# A nanobody against PanZ

Our target is a PanZ acetyltransferase (GNAT) domain-containing protein from Gammaproteobacteria.

Target sequence: MPVVAEIVSEPSAQDLIDLKKTYENQDDWLQKAVAGDDMVVAGRFNDRLVCAFVLRNEADHWVLEKLQVREITRRRGVARQTLNSALKTLGFERPISADLSNHPELTDLFTELGFEATNEKTYQWQP

Starting nanobody, numbered sequentially along the chain: DVQLQASGGGSVQAGGSLRLSCVASQNIRRFYAMGWYRQVPGSQRERVALINGGITNYAGSVEGRFTISRDNAKNSIYLQMNNLKPEDSAVYYCRARSTGSYWGQGTQVTVSS

Folding the sequences together gives this model.
């Protein structure tokens, strides 16, 4: 069963537990993201949230931040499936950029998903 | 196509209450964030209240007095405004966010001394 992406809009109590476990090394990230106009996208597998990332809302594009896979399921396959599902199914109409300077190990994944380098460390997906 | 219809504005004396409603033409479960904004002539719209990811946030000037709520069965959000002050007078707009952004037309709130 694949990981399916969804926009977090009305998380259940279990969904909130899963998100907190995904981001155990980040203080109050969910509160900070949802205090603004940011979108939280999560990957669901066997009715549990196993991956998440934040899309920060800029006027003409999204900035992808805080991509994280739950520690017990940490695999590039989960991140890839979540991102692929999101890009193909959630109807994004604006570009999505990502700064991979602190995560050069992810450049192959992002290029496989259709992101292209816009400068030495920034990658962008076009809808 | 998403349409948002805001209503419930009116005139009230300071200390009074009003309840604004915003009805969406589509199932609001599709929106990750919905909120209320207000604008006085000559100023930019300011965010007053927001539900994002199931969590509520308020502007400091209204915290403790205003409550945003969401009713999926009625495809609506509400803004309960208590202890209204003259500085709350504005046109109030609802907004919904998915991968796009949608605004309702405004509803006027006027608070007199």
């Amino acid at each position: 069963m694949p990981v399916v992406a969804e926009i977090v809009s009305e998380p259940s109590a279990q969904d909130l537990i899963d998100l907190k476990k995904t981001y155990e090394n980040q203080d109050d990230w969910l509160q900070k993201a949802v205090a603004g106009d940011d979108m939280v996208v999560a990957g669901r597998f066997n009715d549990r949230l196993v991956c998440a990332f934040v899309l920060r809302n800029e006027a003409d594009h999204w900035v992808l931040e805080k991509l994280q896979v739950r520690e017990i399921t940490r695999r590039r396959g989960v991140a890839r499936q979540t991102l692929n599902s999101a890009l193909k199914t959630l109807g994004f109409e604006r570009p999505i950029s990502a700064d991979l300077s602190n995560h050069p190990e992810l450049t192959d994944l992002f290029t496989e998903l259709g992101f292209e380098a816009t400068n030495e460390k920034t990658y962008q997906w076009q809808p | 196509d998403v349409q948002l219809q805001a209503s419930g504005g009116g005139s009230v004396q300071a200390g009074g209450s009003l309840r604004l409603s915003c009805v969406a033409s589509q199932n609001i479960r599709r929106f990750y964030a919905m909120g209320w904004y207000r604008q006085v002539p000559g100023s930019q719209r300011e965010r007053v209240a927001l539900i994002n990811g199931g969590i509520t946030n308020y502007a400091g000037s209204v915290e403790g007095r205003f409550t945003i709520s969401r009713d999926n069965a009625k495809n609506s959000i509400y803004l309960q405004m208590n202890n209204l002050k003259p500085e709350d007078s504005a046109v109030y707009y609802c907004r919904a966010r998915s991968t796009g952004s949608y605004w309702g037309q405004g509803t006027q709130v006027t608070v007199s001394s």

Every structure and binding outcome here is computed, not measured.

## CDR2 and its neighbors

We begin with G54D in the binder's CDR2, where Gly54 shares a backbone hydrogen bond with target Ser9. Against the starting design, our reference, this edit is predicted to leave a far poorer binder. No reliable pose emerges, perhaps because such a close backbone approach leaves little room for a side chain.

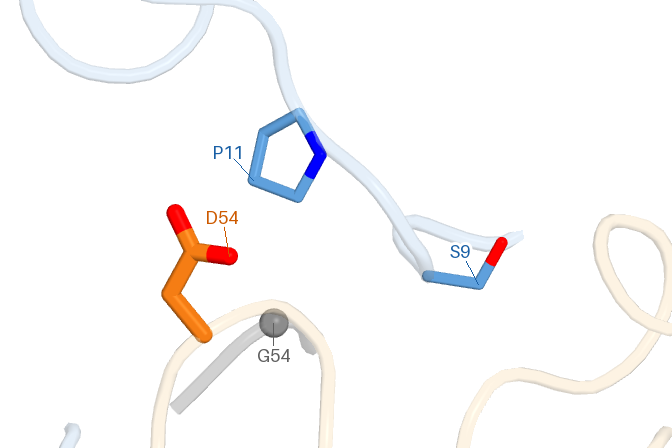
G54D near target Ser9 and Pro11, with the old side chain gray, the new one orange and target residues blue. The close-ups each come from a single predicted structure, whose polar contacts are dashed; only those that persist from model to model count as bonds in the text.

Next come N52L and R97F. Binder Asn52 rests on target Val34 and hydrogen-bonds to the Gly36 and Asp38 backbone, while CDR3's Arg97 forms a salt bridge with target Asp37. The pair likely makes the binder much looser than the reference. The model cannot place this mutant confidently. Both edits remove polar groups, and either could be responsible.

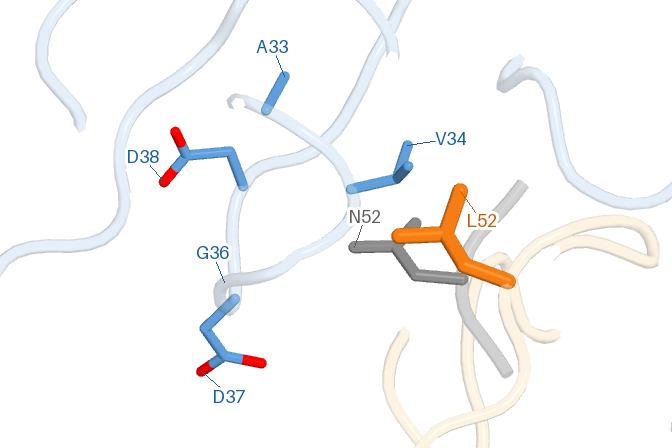
N52L, laid onto the earlier pose, beside target Val34, Gly36 and Asp38.

Now take G53L with N57S, both in CDR2. Gly53 only grazes target Val8, Ser9, Pro11 and Val34, and binder Asn57 lies against target Ala35. The predicted bottom line is improved binding, so this mutant becomes the reference. Leu53 nestles against Val8, Pro11, Val34 and Val40, while Ser57 keeps the Ala35 contact. Filling a hydrophobic hollow plausibly outweighs some lost polar contacts nearby, though neither edit is tested alone.

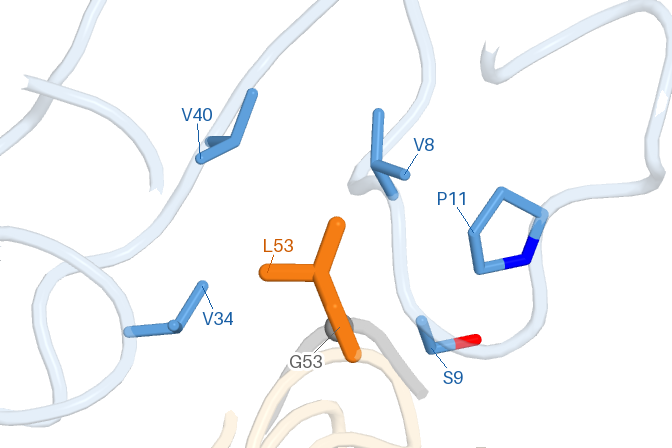
G53L among target Val8, Pro11, Val34 and Val40.

N52Y and L53Y put rings in place of that leucine and of Asn52, now bonded to the target's Val34 and Asp38 backbone. Against the reference, we predict a poorer binder. Tyr52 touches target Gln31, Val34 and Ala35 but loses those bonds, and Tyr53 trades Val34 and Val40 for Leu16 and Leu30. The added bulk may fit less well.

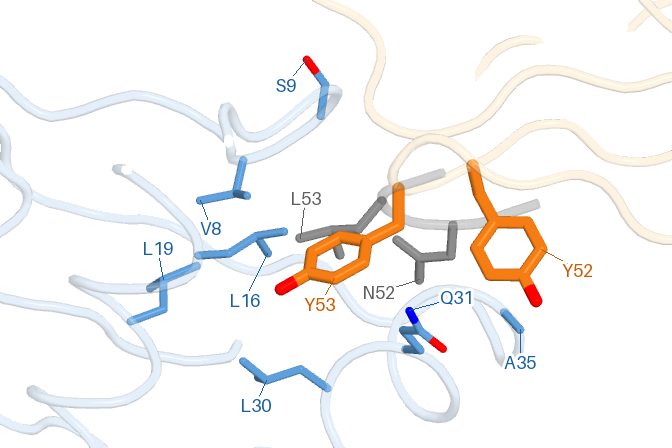
L53Y and N52Y near target Val8, Leu16, Leu30 and Gln31.

We now pair N52R, at the same backbone-binding asparagine, with Y32F. CDR1's Tyr32 covers target Ile7, Ser9, Asp38 and Met39 and hydrogen-bonds to the Asp37 backbone. These edits likely loosen binding relative to the reference. Phe32 keeps the packing but loses the bond. Arg52 reaches more of the target backbone, yet binder Leu50 and Leu53 give up contacts. The missing hydroxyl or the longer side chain could be the cost.

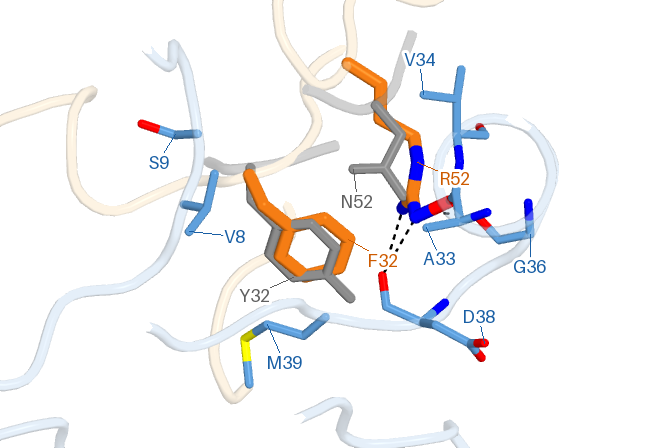
Y32F and N52R near target Ser9, Val34, Asp38 and Met39.

## Around the target's Asp37

Consider R97L alone. Binder Arg97 pairs with target Asp37 and hydrogen-bonds to target Asn57, but also sits near the like charge of target Arg94. The computed verdict is improved binding, and we have a new reference. Leu97 lies against Asp37, and binder Asn52 regains its bond to the Gly36 backbone. Relief from repulsion may be worth more than the salt bridge.

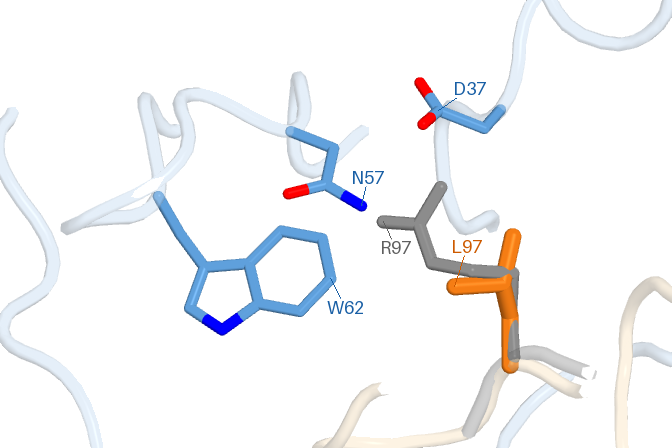
R97L near target Asp37, Asn57 and Trp62.

L97K replaces that leucine, resting on Asp37, with lysine. Against the reference, it is predicted to leave a far poorer binder. Lys97 makes a salt bridge to Asp37, but binder Arg95 loses its own, and Tyr32 and Asn52 each lose a contact. As with arginine, a positive charge here seems to cost more than it earns.

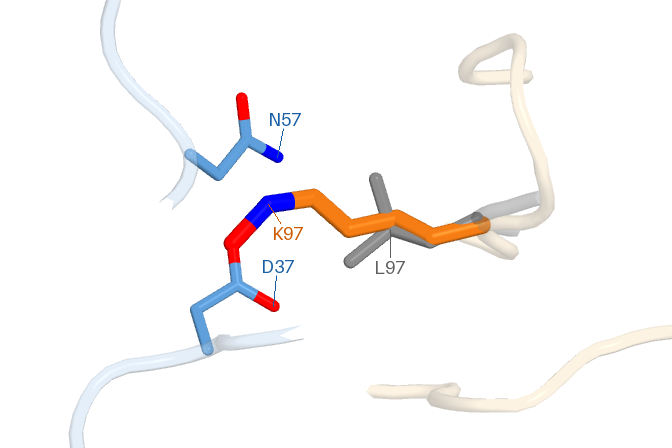
L97K near target Asp37 and Asn57.

Y32K changes the binder tyrosine that spans target Ile7, Ser9 and Asp37 through Met39. This likely makes binding much looser than in the reference. No convincing pose is found. A flexible, charged chain probably cannot replace the ring's broad surface.

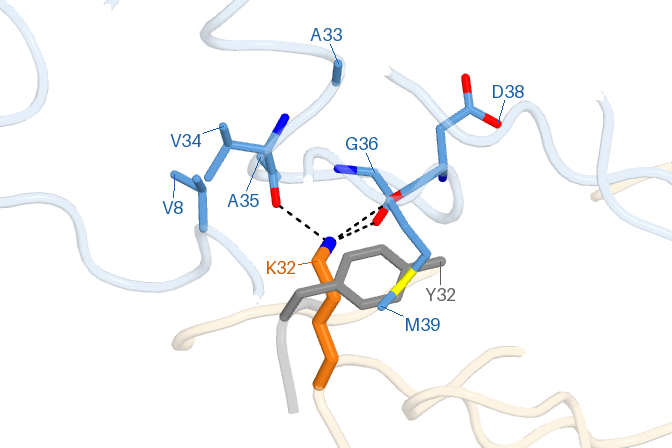
Y32K near target Val34, Gly36, Asp38 and Met39.

## CDR1, CDR3 and the target loop around Gly91

R30P in CDR1 and G100V in CDR3 change two residues with no lasting target contact. The bottom line is a predicted improvement, and both edits join the reference. Pro30 just brushes target Ser9, while Val100 settles against target Glu93. Next door, binder Thr99 gains contact with Met39 and a bond to the Leu90 backbone, although Leu53 slips off Pro11 and Val34. Both edits may stiffen their loops, but we cannot divide the credit.

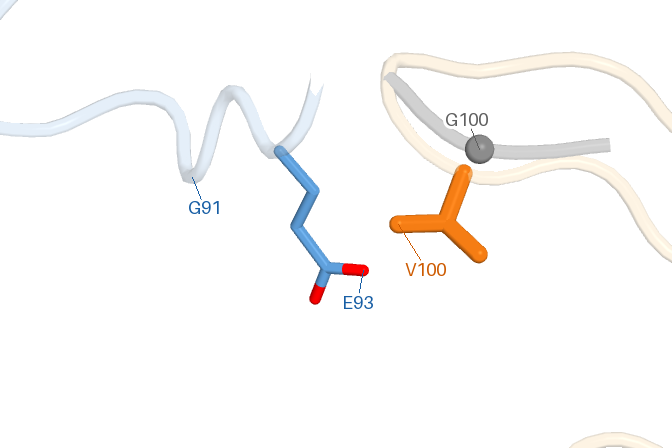
G100V beside target Gly91 and Glu93.

P30I replaces that lightly touching proline, and T99M replaces the threonine that contacts target Met39, Leu90 and Phe92 and bonds to the Leu90 and Gly91 backbone. Against the reference, the prediction is a poorer binder. Ile30 makes no stable contact. Met99 reaches target Ile7 but loses both bonds, and binder Val100 leaves Glu93. Extra hydrophobic contact may not compensate for that anchoring.

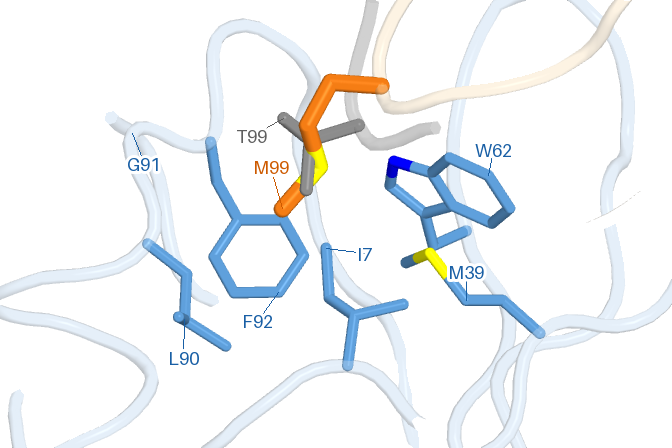
T99M among target Ile7, Met39, Leu90 and Phe92.

## The target's Gly36 and Glu93 loops

Here N52R comes with A33V. Binder Asn52 holds the Gly36 and Asp38 backbone, and CDR1's Ala33 has no consistent target contact. Together they likely make a much looser binder than the reference. Arg52 keeps both bonds and adds one to target Ala33, while Val33 skims Gly36 and Asp37. Binder Leu50 loses its hold on those two residues, which suggests crowding.

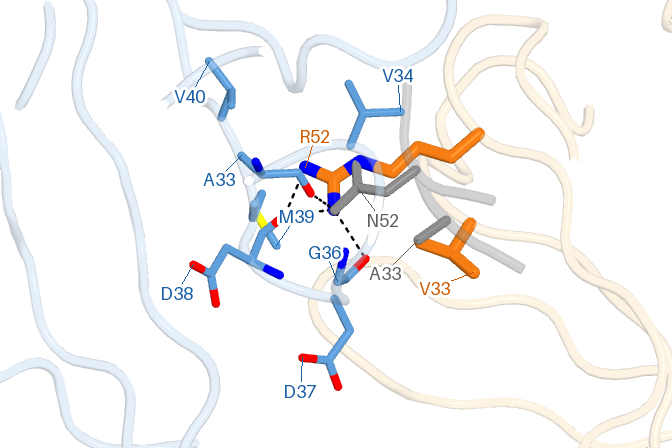
N52R and A33V near target Ala33, Gly36, Asp37 and Asp38.

P30Y and V100E replace the proline near target Ser9 and the valine on target Glu93. Our computed bottom line is poorer binding than the reference. Tyr30 finds no steady partner, and Glu100 puts a negative charge beside Glu93. Repulsion may explain why binder Thr99 loses Met39 and its bond to Leu90.

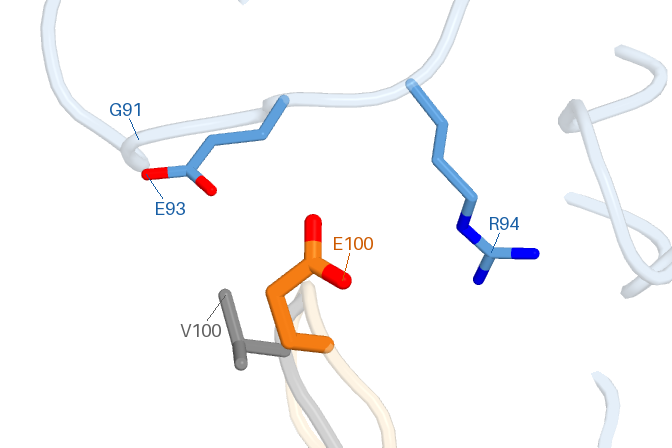
V100E near target Gly91, Glu93 and Arg94.

## Target Leu30 and the neighboring loops

Now try F31S and I55L. CDR1's Phe31 has only a glancing contact with target Ser9, and CDR2's Ile55 leans on target Leu30. Against the reference, this pair is predicted to leave a far poorer binder. There is no dependable pose, and these modest contacts do not explain so large a drop.

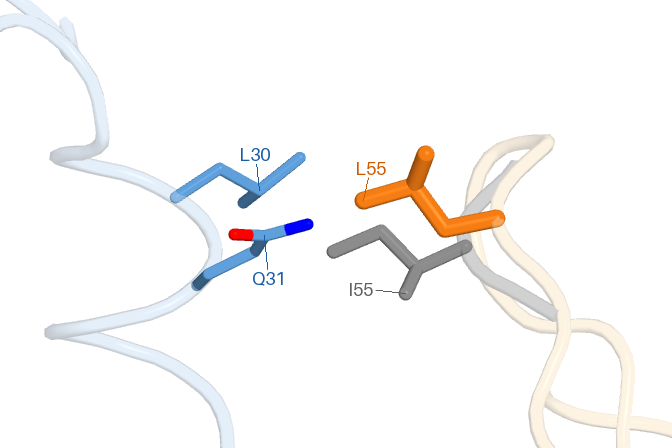
I55L, laid onto the earlier pose, near target Leu30 and Gln31.

L50Y and T99W enlarge CDR2's Leu50, which covers target Gly36 and Asp37, and Thr99, anchored to the Leu90 and Gly91 backbone. They likely make binding much looser than in the reference. Tyr50 hydrogen-bonds to Gly36 and Asp37, and Trp99 keeps its anchoring while reaching Ile7 and Arg94. These gains leave the result largely unexplained, though binder Arg29, Leu53 and Val100 each lose a contact, perhaps because the rings shift the fit.

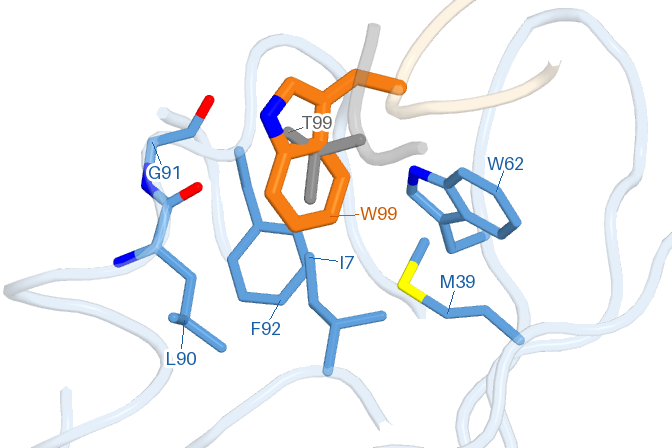
T99W among target Ile7, Met39, Trp62 and Phe92.

Next, N52R accompanies V100N, changing the binder's partners for the Gly36 and Asp38 backbone and for Glu93. The predicted verdict is much poorer binding than the reference. Arg52 retains its bonds and Asn100 hydrogen-bonds to Glu93, but binder Leu50 loses Asp37 and Thr99 loses Met39. Polar contacts may be a poor exchange for that packing.

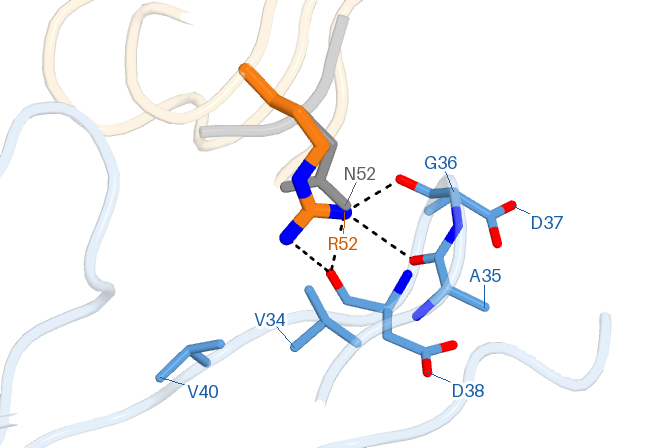
N52R beside target Gly36, Asp37 and Asp38.

N52D and I55L alter the same asparagine and the isoleucine on target Leu30. Against the reference, we predict a far poorer binder. The mutant has no trustworthy pose. Aspartate cannot donate asparagine's side-chain hydrogen bonds and would face an acidic loop, though Leu55 may also contribute.

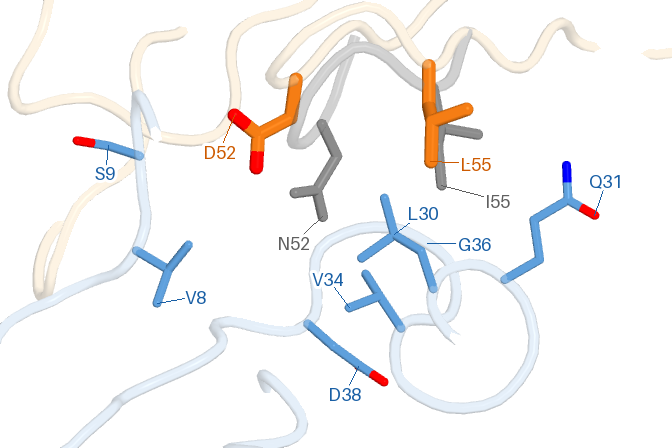
N52D and I55L, laid onto the earlier pose, near target Leu30, Gly36 and Asp38.

## What this target wants

The best design carries R30P, G53L, N57S, R97L and G100V. It has a confidently modelled interface and is predicted to bind far better than the start.

Its sequence: DVQLQASGGGSVQAGGSLRLSCVASQNIRPFYAMGWYRQVPGSQRERVALINLGITSYAGSVEGRFTISRDNAKNSIYLQMNNLKPEDSAVYYCRALSTVSYWGQGTQVTVSS

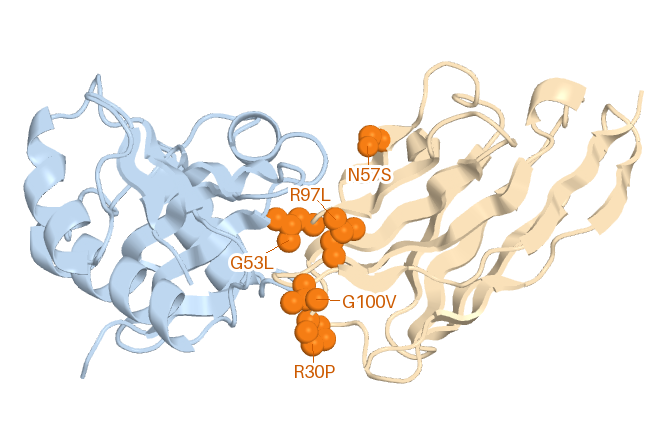
The whole complex, with the target pale blue, the binder pale orange and side chains that differ from the start as orange spheres.

The predictions favor a binder with tyrosine at 32, spanning target Ile7, Ser9 and Asp37 through Met39, and a compact hydrogen-bond donor, Asn52, facing the Gly36 and Asp38 backbone. Every mutant replacing Asn52 fares worse, though each carries a second edit. Binder Gly54 is best left small, and Arg29 and Arg47 supply salt bridges to target Glu10 and Asp37.

Around that core, the predictions favor medium-sized aliphatic side chains on the binder: Leu53 against target Val8 and Val40, Ile55 on Leu30, Leu50 and Leu97 by Asp37, and Val100 on Glu93. Binder Thr99 both packs against and hydrogen-bonds to the Leu90 loop, and Pro30 may help steady CDR1.

The clearest things to avoid in the binder are positive charge at 97, lysine at 32 and aspartate at 54. Paired edits also argue against an acid at 52 or 100 and large rings at 50, 52, 53 or 99. On this surface, the predictions favor a close fit over simply adding hydrogen bonds or salt bridges.